# Nanobody design against a COQ10 START domain protein

The target was a coenzyme Q-binding protein COQ10 START domain-containing protein from Pseudomonadota.

Target sequence: MEFEKEVLFPYPAQPIYELVLDIERYPEFLPWVAGATVLERFDDHLTAELVADLKGFRQAFQTVDRFAPHQIIEIRLLNGPFKFLEAVWTFTPKGEGTMVHFSIAFEFSSRLLSMTAGPLFLKAAQMMVDEFLQRARLTLGPVSHPPS

Starting nanobody, numbered sequentially along the chain: QVQLVESGGGSVQAGGSLRLSCAASGRTSRLKAMAWFRQAPGKERENVAVIYLKDGSTYYAESVKGRFTISRDNAKNTVYLQMNSLKPEDTAVYYCAAALAIVVNYGNPIHYFYWGQGTQVTVSS

Structure prediction before any mutation:
């Protein structure tokens, strides 16, 4: 299963990048995230454990996230019920805002999970960028840097 | 999931030519660009050439312009690096890399999600 989306955010790249990288706050605003814990943190990458709750299907998985400040976050499966899980976020300045691109591909390791949790996880991925846009509006508000 | 496999490395005398190949397999539909990097002993990995898969645009490191050509065969999901007029300073491990997003800083390895195992190129004087 795969999905990608590109949305213009009316904010500079840095605060948007920081929202996406602030993984332990995901349960506050992503309904499908029941838990999020940074396991280890380094200068250019981190490892995390996420617990997805997809209509009662709880799946824990671990990722390694590699990043360059305000530009890119690459997400790879470290451990979990996936054959593979791969995602990328990019943040490209565009005028007074930022073009945010999200791309994800995944497959669950079992046929049962693919048939049950797979479509729900895809739907969650499809909502991801819009949930972050809503979070940005609530936390960054009408204060934009730099405004026109 | 994408796997990249390089081939075509070897030894050649200065002034000679080699052609590297990189075969991409798996879920290649999300790939936006492919590139060649190289790493000489004791040096940082550096970009050599990039090809954008949508429009075929190419970019080259200054040190290889006019000598190296990156190209693709979309039917086989294969990217090539034709290396002509080889110099001893071209000696390195050459890596194929692929990006999942539009590459703004194509010289920075962080922009490339997938990497091959590398192939050795040795140019003797």
């Amino acid at each position: 299963m795969e999905f990608e989306k590109e949305v213009l955010f009316p904010y500079p790249a840095q605060p948007i990048y920081e929202l996406v990288l602030d993984i332990e706050r995901y349960p506050e605003f992503l309904p499908w995230v029941a838990g999020a814990t940074v396991l280890e943190r380094f200068d250019d990458h981190l490892t995390a454990e996420l617990v997805a709750d997809l209509k009662g299907f709880r799946q824990a998985f671990q990722t390694v996230d590699r990043f360059a400040p305000h530009q890119i976050i690459e997400i790879r499966l470290l451990n979990g019920p996936f054959k593979f899980l791969e995602a990328v976020w990019t943040f490209t300045p565009k005028g007074e805002g930022t073009m945010v691109h999200f791309s994800i591909a995944f497959e669950f390791s079992s046929r049962l999970l693919s048939m049950t949790a797979g479509p729900l996880f895809l739907k969650a991925a499809q909502m991801m960028v819009d949930e972050f846009l809503q979070r940005a509006r609530l936390t960054l508000g009408p204060v934009s840097h730099p405004p026109s | 999931q994408v796997q990249l496999v390089e081939s075509g490395g070897g030894s050649v005398q200065a002034g000679g030519s080699l052609r590297l190949s990189c075969a991409a397999s798996g879920r290649t539909s999300r790939l936006k660009a492919m590139a060649w990097f190289r790493q000489a002993p004791g040096k940082e990995r550096e970009n050599v050439a990039v090809i954008y898969l949508k429009d075929g645009s190419t970019y080259y490191a200054e040190s290889v312009k006019g000598r190296f050509t990156i190209s693709r065969d979309n039917a086989k999901n294969t990217v090539y690096l034709q290396m002509n007029s080889l110099k001893p300073e071209d000696t390195a491990v050459y890596y194929c890399a692929a990006a999942l997003a539009i590459v703004v800083n194509y010289g920075n390895p962080i922009h490339y999600f997938y990497w091959g195992q590398g192939t050795q190129v040795t140019v003797s004087s």

Every structure and binding effect described here was predicted by computation, not measured.

## 1. Binder Ser29 in CDR1

Mutating serine 29 to phenylalanine lowered predicted affinity, so the starting nanobody remained the working design. Ser29 had formed a hydrogen bond with the target's Glu2, which a phenyl ring cannot replace. The candidate could not be placed reliably on the target, so the loss of that bond was only a likely explanation.

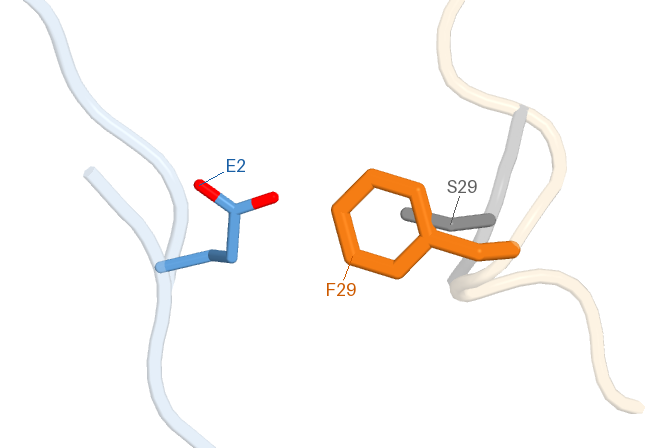
Serine 29 to phenylalanine beside target Glu2, with the old side chain in gray, the new one in orange and the target's residues in blue. In every panel, a dashed line is a polar contact in that particular model; only those that persist from model to model count as bonds in the text.

## 2. Binder Arg27 in CDR1

Changing arginine 27 to leucine was predicted to be advantageous, and this candidate became the working design. Arg27 had formed a salt bridge with target Glu2 and rested against target Phe84. Leucine gave up the salt bridge but kept the Phe84 contact, suggesting that nonpolar packing mattered more here than charge. The binder's His111 also gained a hydrogen bond to target Gln71, which may have contributed.

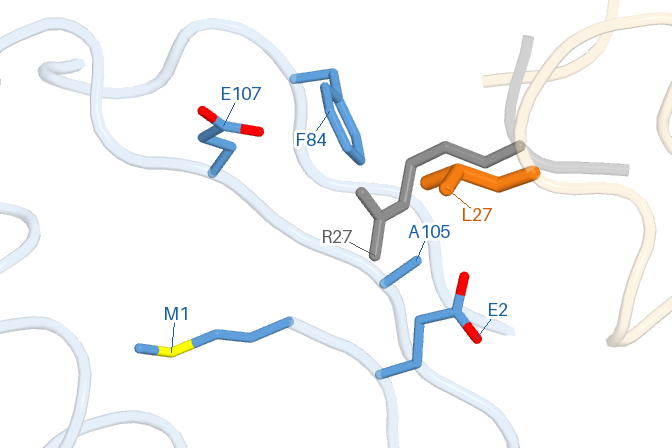
Arginine 27 to leucine, with target residues including Glu2 and Phe84.

## 3. Binder Asn105 in CDR3

The mutation of asparagine 105 to threonine gave a candidate expected to be a weaker binder, and it was set aside. Both side chains only grazed the target's Gln71, so the contacts did not explain the difference.

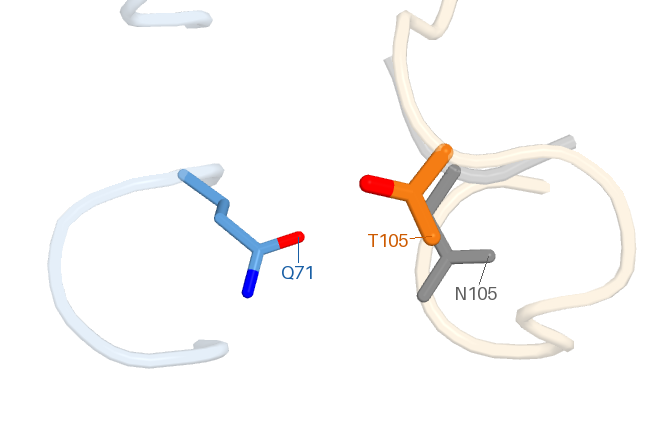
Asparagine 105 to threonine near target Gln71.

## 4. Binder Leu100 in CDR3

Replacing leucine 100 with tyrosine was predicted to be severely damaging, and leucine was kept. It had lain against the target's Val88, a natural pairing of aliphatic side chains. No dependable binding mode emerged with tyrosine, whose longer, rigid side chain may have been too large for the space.

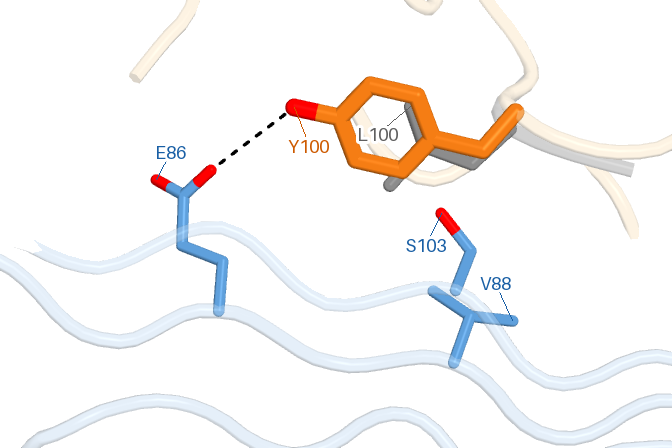
Leucine 100 to tyrosine, with target Glu86, Val88 and Ser103.

## 5. Binder Tyr112 in CDR3

Predicted affinity rose on mutating tyrosine 112 to phenylalanine, which joined Leu27 in the working design. Tyrosine had made only marginal contact with target Glu74 and Arg76, and phenylalanine just brushed Glu74. Such faint contacts could not account for the gain. Removing the hydroxyl while keeping the ring may have helped the loop settle into its bound shape.

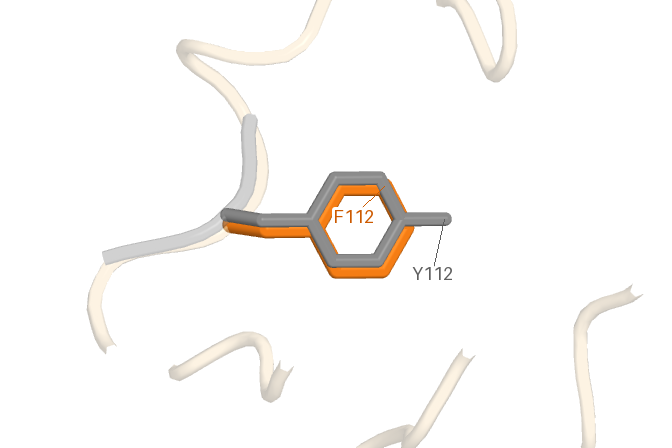
Tyrosine 112 to phenylalanine, with no target residue close enough to be drawn.

## 6. Binder Ile110 in CDR3

The change of isoleucine 110 to tyrosine made predicted affinity much lower and was not kept. Isoleucine had nestled among the target's Arg66, Phe67, Ala68 and Ile72. Of these, tyrosine retained only Ala68, reaching instead to target Asp44, which it touched and hydrogen-bonded. The new polar bond apparently could not make up for the lost fit of a compact, branched side chain.

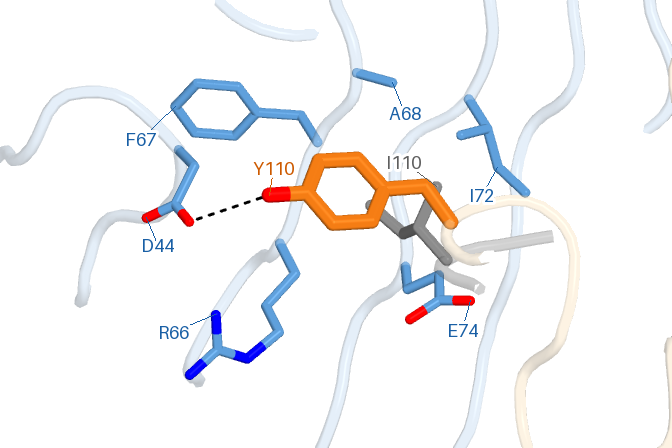
Isoleucine 110 to tyrosine, with target residues including Asp44, Arg66, Phe67, Ala68 and Ile72.

## 7. Binder Phe113 in CDR3

Mutating phenylalanine 113 to tryptophan was predicted to be damaging, and the working design stayed as it was. Phe113 had lain across target Glu74, Arg76 and Glu86, with a backbone hydrogen bond to Arg76. Tryptophan still touched these residues, reached target Val88 and hydrogen-bonded to Glu74, but the backbone bond disappeared.

Elsewhere, binder Arg30 gained a salt bridge with target Glu86 and packing against Ser103. Binder Gln1, however, lost its backbone bond to Glu86, and binder Ile110 lost contact with target Phe67 and Ile72. The larger ring seemed to gain local contacts at the expense of the wider fit.

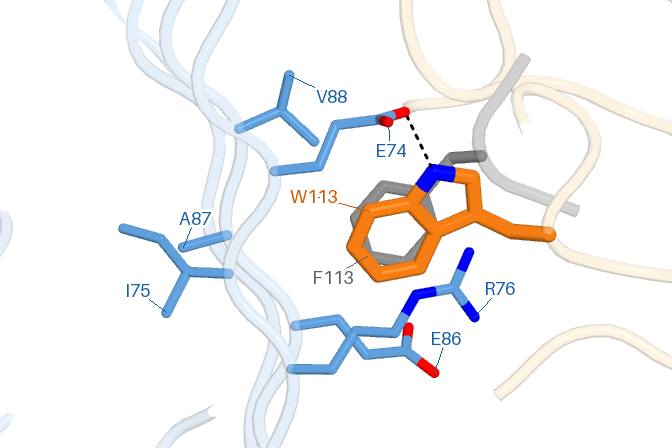
Phenylalanine 113 to tryptophan, with target residues including Glu74, Arg76, Glu86 and Val88.

## 8. Binder Phe113 in CDR3

With the mutation of phenylalanine 113 to glutamine, the nanobody was expected to be a weaker binder, so phenylalanine stayed. Glutamine preserved the backbone bond to target Arg76 and the contact with Glu74, but no longer lay against Arg76 or Glu86. A new salt bridge between binder Arg30 and target Glu2 did not compensate. Together with tryptophan, this suggested that a phenyl ring was the best size to cover these charged side chains without disturbing neighboring contacts.

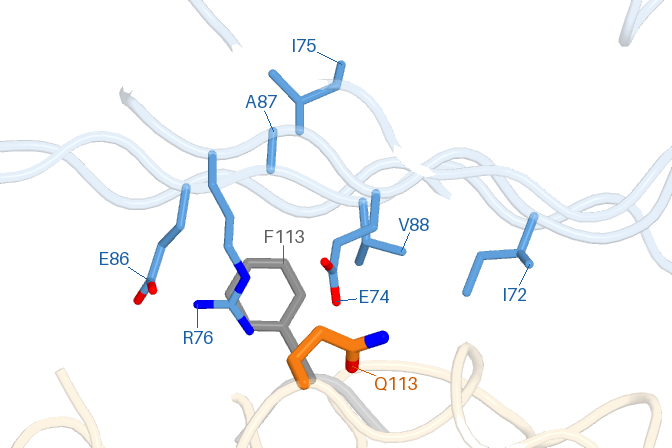
Phenylalanine 113 to glutamine, with target residues including Glu74, Arg76 and Glu86.

## 9. Binder Ala101 in CDR3

Changing alanine 101 to leucine sharply lowered predicted affinity, and the candidate was dropped. Alanine's methyl group had sat against the target's Thr90. The leucine variant had no trustworthy position on the target, plausibly because the nanobody approached too closely here to admit a larger side chain.

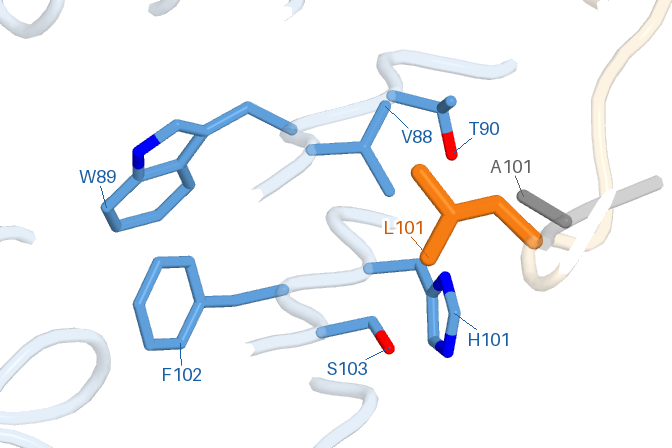
Alanine 101 to leucine, laid onto the earlier design's pose, with target residues including Val88, Thr90, His101 and Ser103.

## 10. Binder Phe112 in CDR3

The mutation of phenylalanine 112 to valine was predicted to be damaging and was not carried forward. Either residue made only glancing contact with target Glu74, and the differences lay elsewhere. Binder Val103 gained contact with target Gln71, while binder Ile110 came away from target Arg66, Phe67 and Ile72. The ring at 112 may therefore have supported the loop that positioned Ile110.

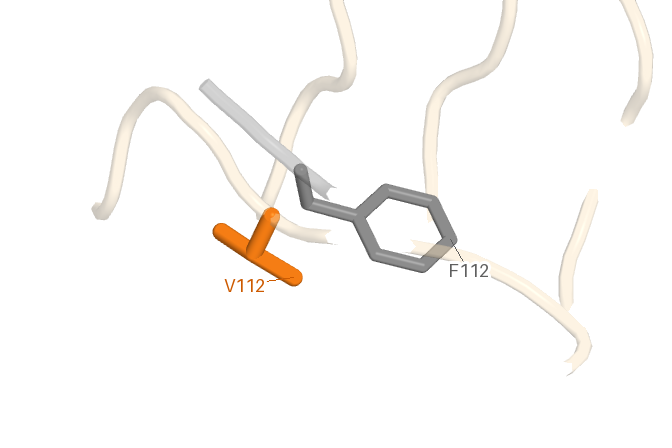
Phenylalanine 112 to valine, with no target residue near enough to appear.

## 11. Binder Tyr114 in CDR3

Mutating tyrosine 114 to lysine produced a candidate expected to be a far weaker binder, and tyrosine was retained. Tyr114 had both leaned on and hydrogen-bonded to the target's Glu86. Lysine could in principle pair with a glutamate, yet no reliable complex was predicted. Opposite charge alone seemed a poor substitute for tyrosine's shape and hydrogen bond.

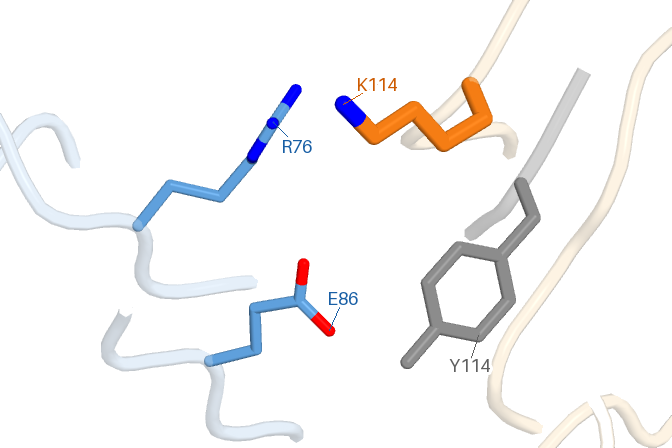
Tyrosine 114 to lysine beside target Arg76 and Glu86.

## 12. Binder Tyr114 in CDR3

Predicted affinity fell steeply with the change of tyrosine 114 to phenylalanine, leaving the working design unaltered. The ring still rested on target Glu86, but the hydrogen bond was gone. Binder Arg30 gained a salt bridge with Glu86 and binder Phe113 a contact with target Ile75, without offsetting the loss. Since only the hydroxyl had been removed, its bond to Glu86 was probably central to the interface.

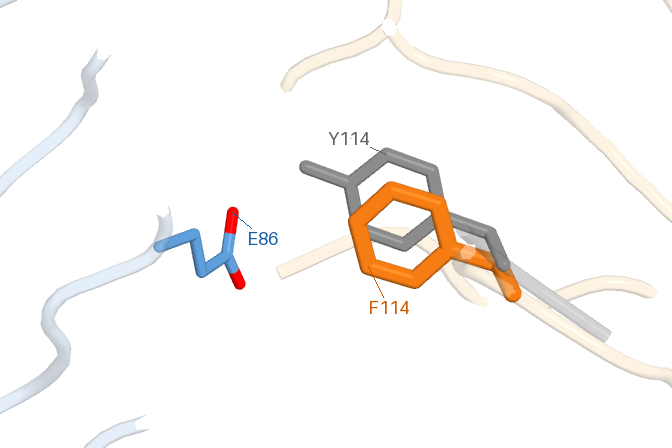
Tyrosine 114 to phenylalanine next to target Glu86.

## 13. Binder His111 in CDR3

Changing histidine 111 to phenylalanine gave a candidate expected to be a stronger binder, and it became the working design. Histidine had hydrogen-bonded to target Gln71 and touched Ile72. Phenylalanine gave up that bond and lay against both residues. A more hydrophobic ring likely suited Ile72 and the carbon chain of Gln71 well enough to outweigh the polar interaction.

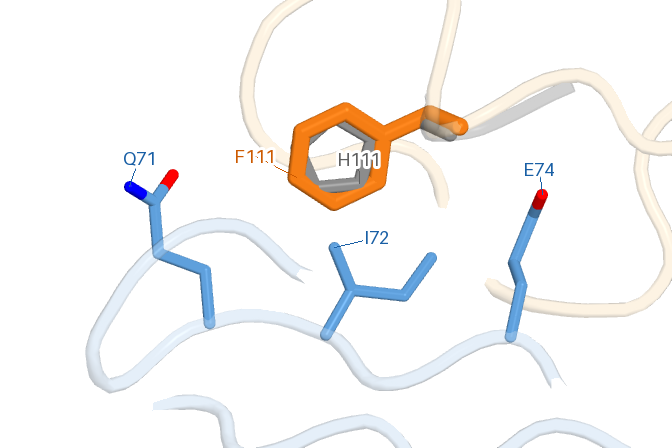
Histidine 111 to phenylalanine, with target Gln71, Ile72 and Glu74.

## 14. Binder Phe112 in CDR3

Reverting phenylalanine 112 to tyrosine lowered predicted affinity, so phenylalanine was kept. Both rings only skimmed target Glu74 and Arg76, and the contacts again offered no explanation. The result agreed with candidate 5 and showed that the predicted preference for phenylalanine held with Phe111 alongside.

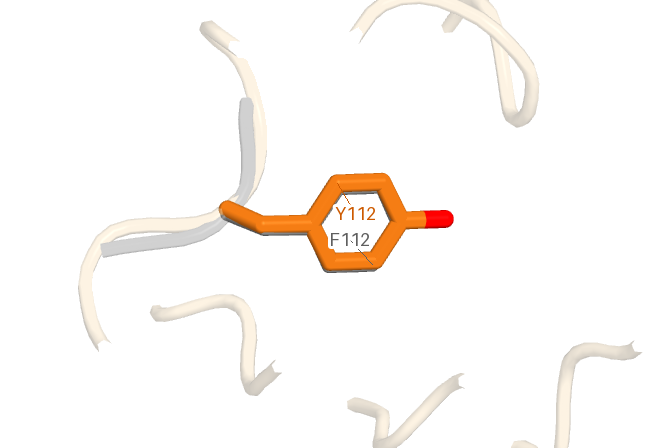
Phenylalanine 112 to tyrosine, with no target residue within drawing range.

## 15. Binder Tyr114 in CDR3

The mutation of tyrosine 114 to asparagine was predicted to be highly damaging and was discarded. Tyrosine's packing and hydrogen bond with target Glu86 gave way to a complex too uncertain to interpret. Asparagine can donate hydrogen bonds, but it is much shorter and has no ring. Taken with lysine and phenylalanine, this suggested that the position needed both the ring and the hydroxyl it held in place.

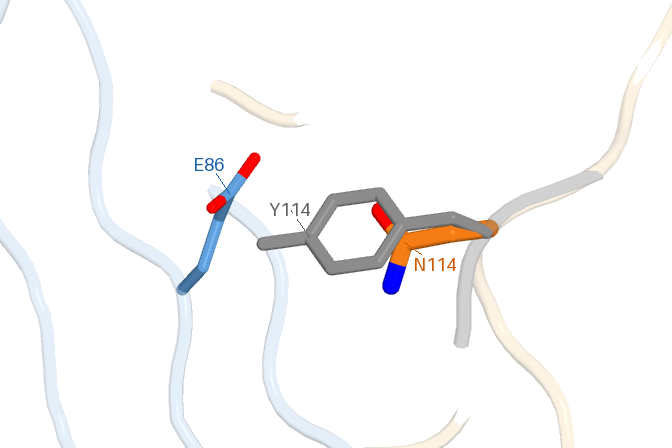
Tyrosine 114 to asparagine, laid onto the earlier design's pose, near target Glu86.

## The final design

The best design was candidate 13, which combined arginine 27 to leucine, histidine 111 to phenylalanine and tyrosine 112 to phenylalanine. Its predicted affinity was much higher than the starting nanobody's, and its interface was modelled with confidence.

Final sequence: QVQLVESGGGSVQAGGSLRLSCAASGLTSRLKAMAWFRQAPGKERENVAVIYLKDGSTYYAESVKGRFTISRDNAKNTVYLQMNSLKPEDTAVYYCAAALAIVVNYGNPIFFFYWGQGTQVTVSS

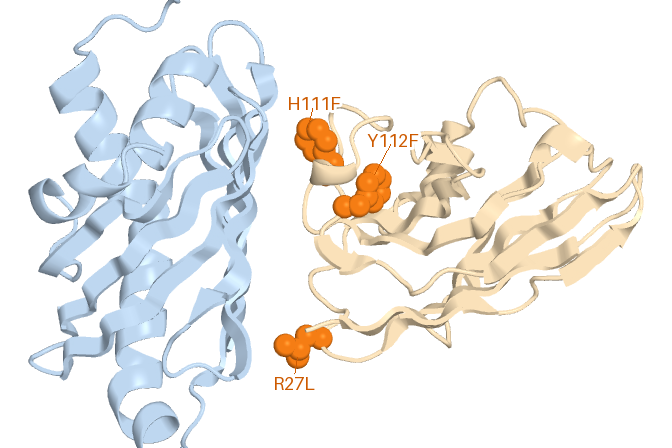
The whole final complex, with the target in pale blue, the binder in pale orange and the side chains that differ from the start as orange spheres.

## What the predictions favored

The predictions favored a binder that covered the target's strands with closely fitted side chains, mainly from CDR3. The most sensitive binder positions called for tyrosine at 114 to bond with target Glu86, isoleucine at 110 among Arg66, Phe67, Ala68, Ile72 and Glu74, leucine at 100 against Val88, and a small alanine at 101 against Thr90. Phenylalanine was preferred at 113 over target Glu74, Arg76 and Glu86, at 111 against Gln71 and Ile72, and at 112, where its role seemed indirect. Asparagine was preferred to threonine at 105 for reasons that remained unclear.

In CDR1, the predictions favored leucine at 27 against target Phe84 and the small, polar Ser29 bonding to Glu2. Binder Gln1 (with target Phe84 and Glu86), Arg30 (with Glu2, Ser103, Ile104 and Ala105) and Lys32 (a salt bridge with Glu4) also contributed contacts, but were never mutated.

The predictions argued against added bulk at binder positions 29, 100, 101, 110 and 113, against losing the ring at 112 or 113, and against every replacement tried for Tyr114. Polar bonds had to be judged individually: those from positions 27 and 111 could be traded for nonpolar packing, while new ones from 110 and 113 did not appear to repay a poorer fit.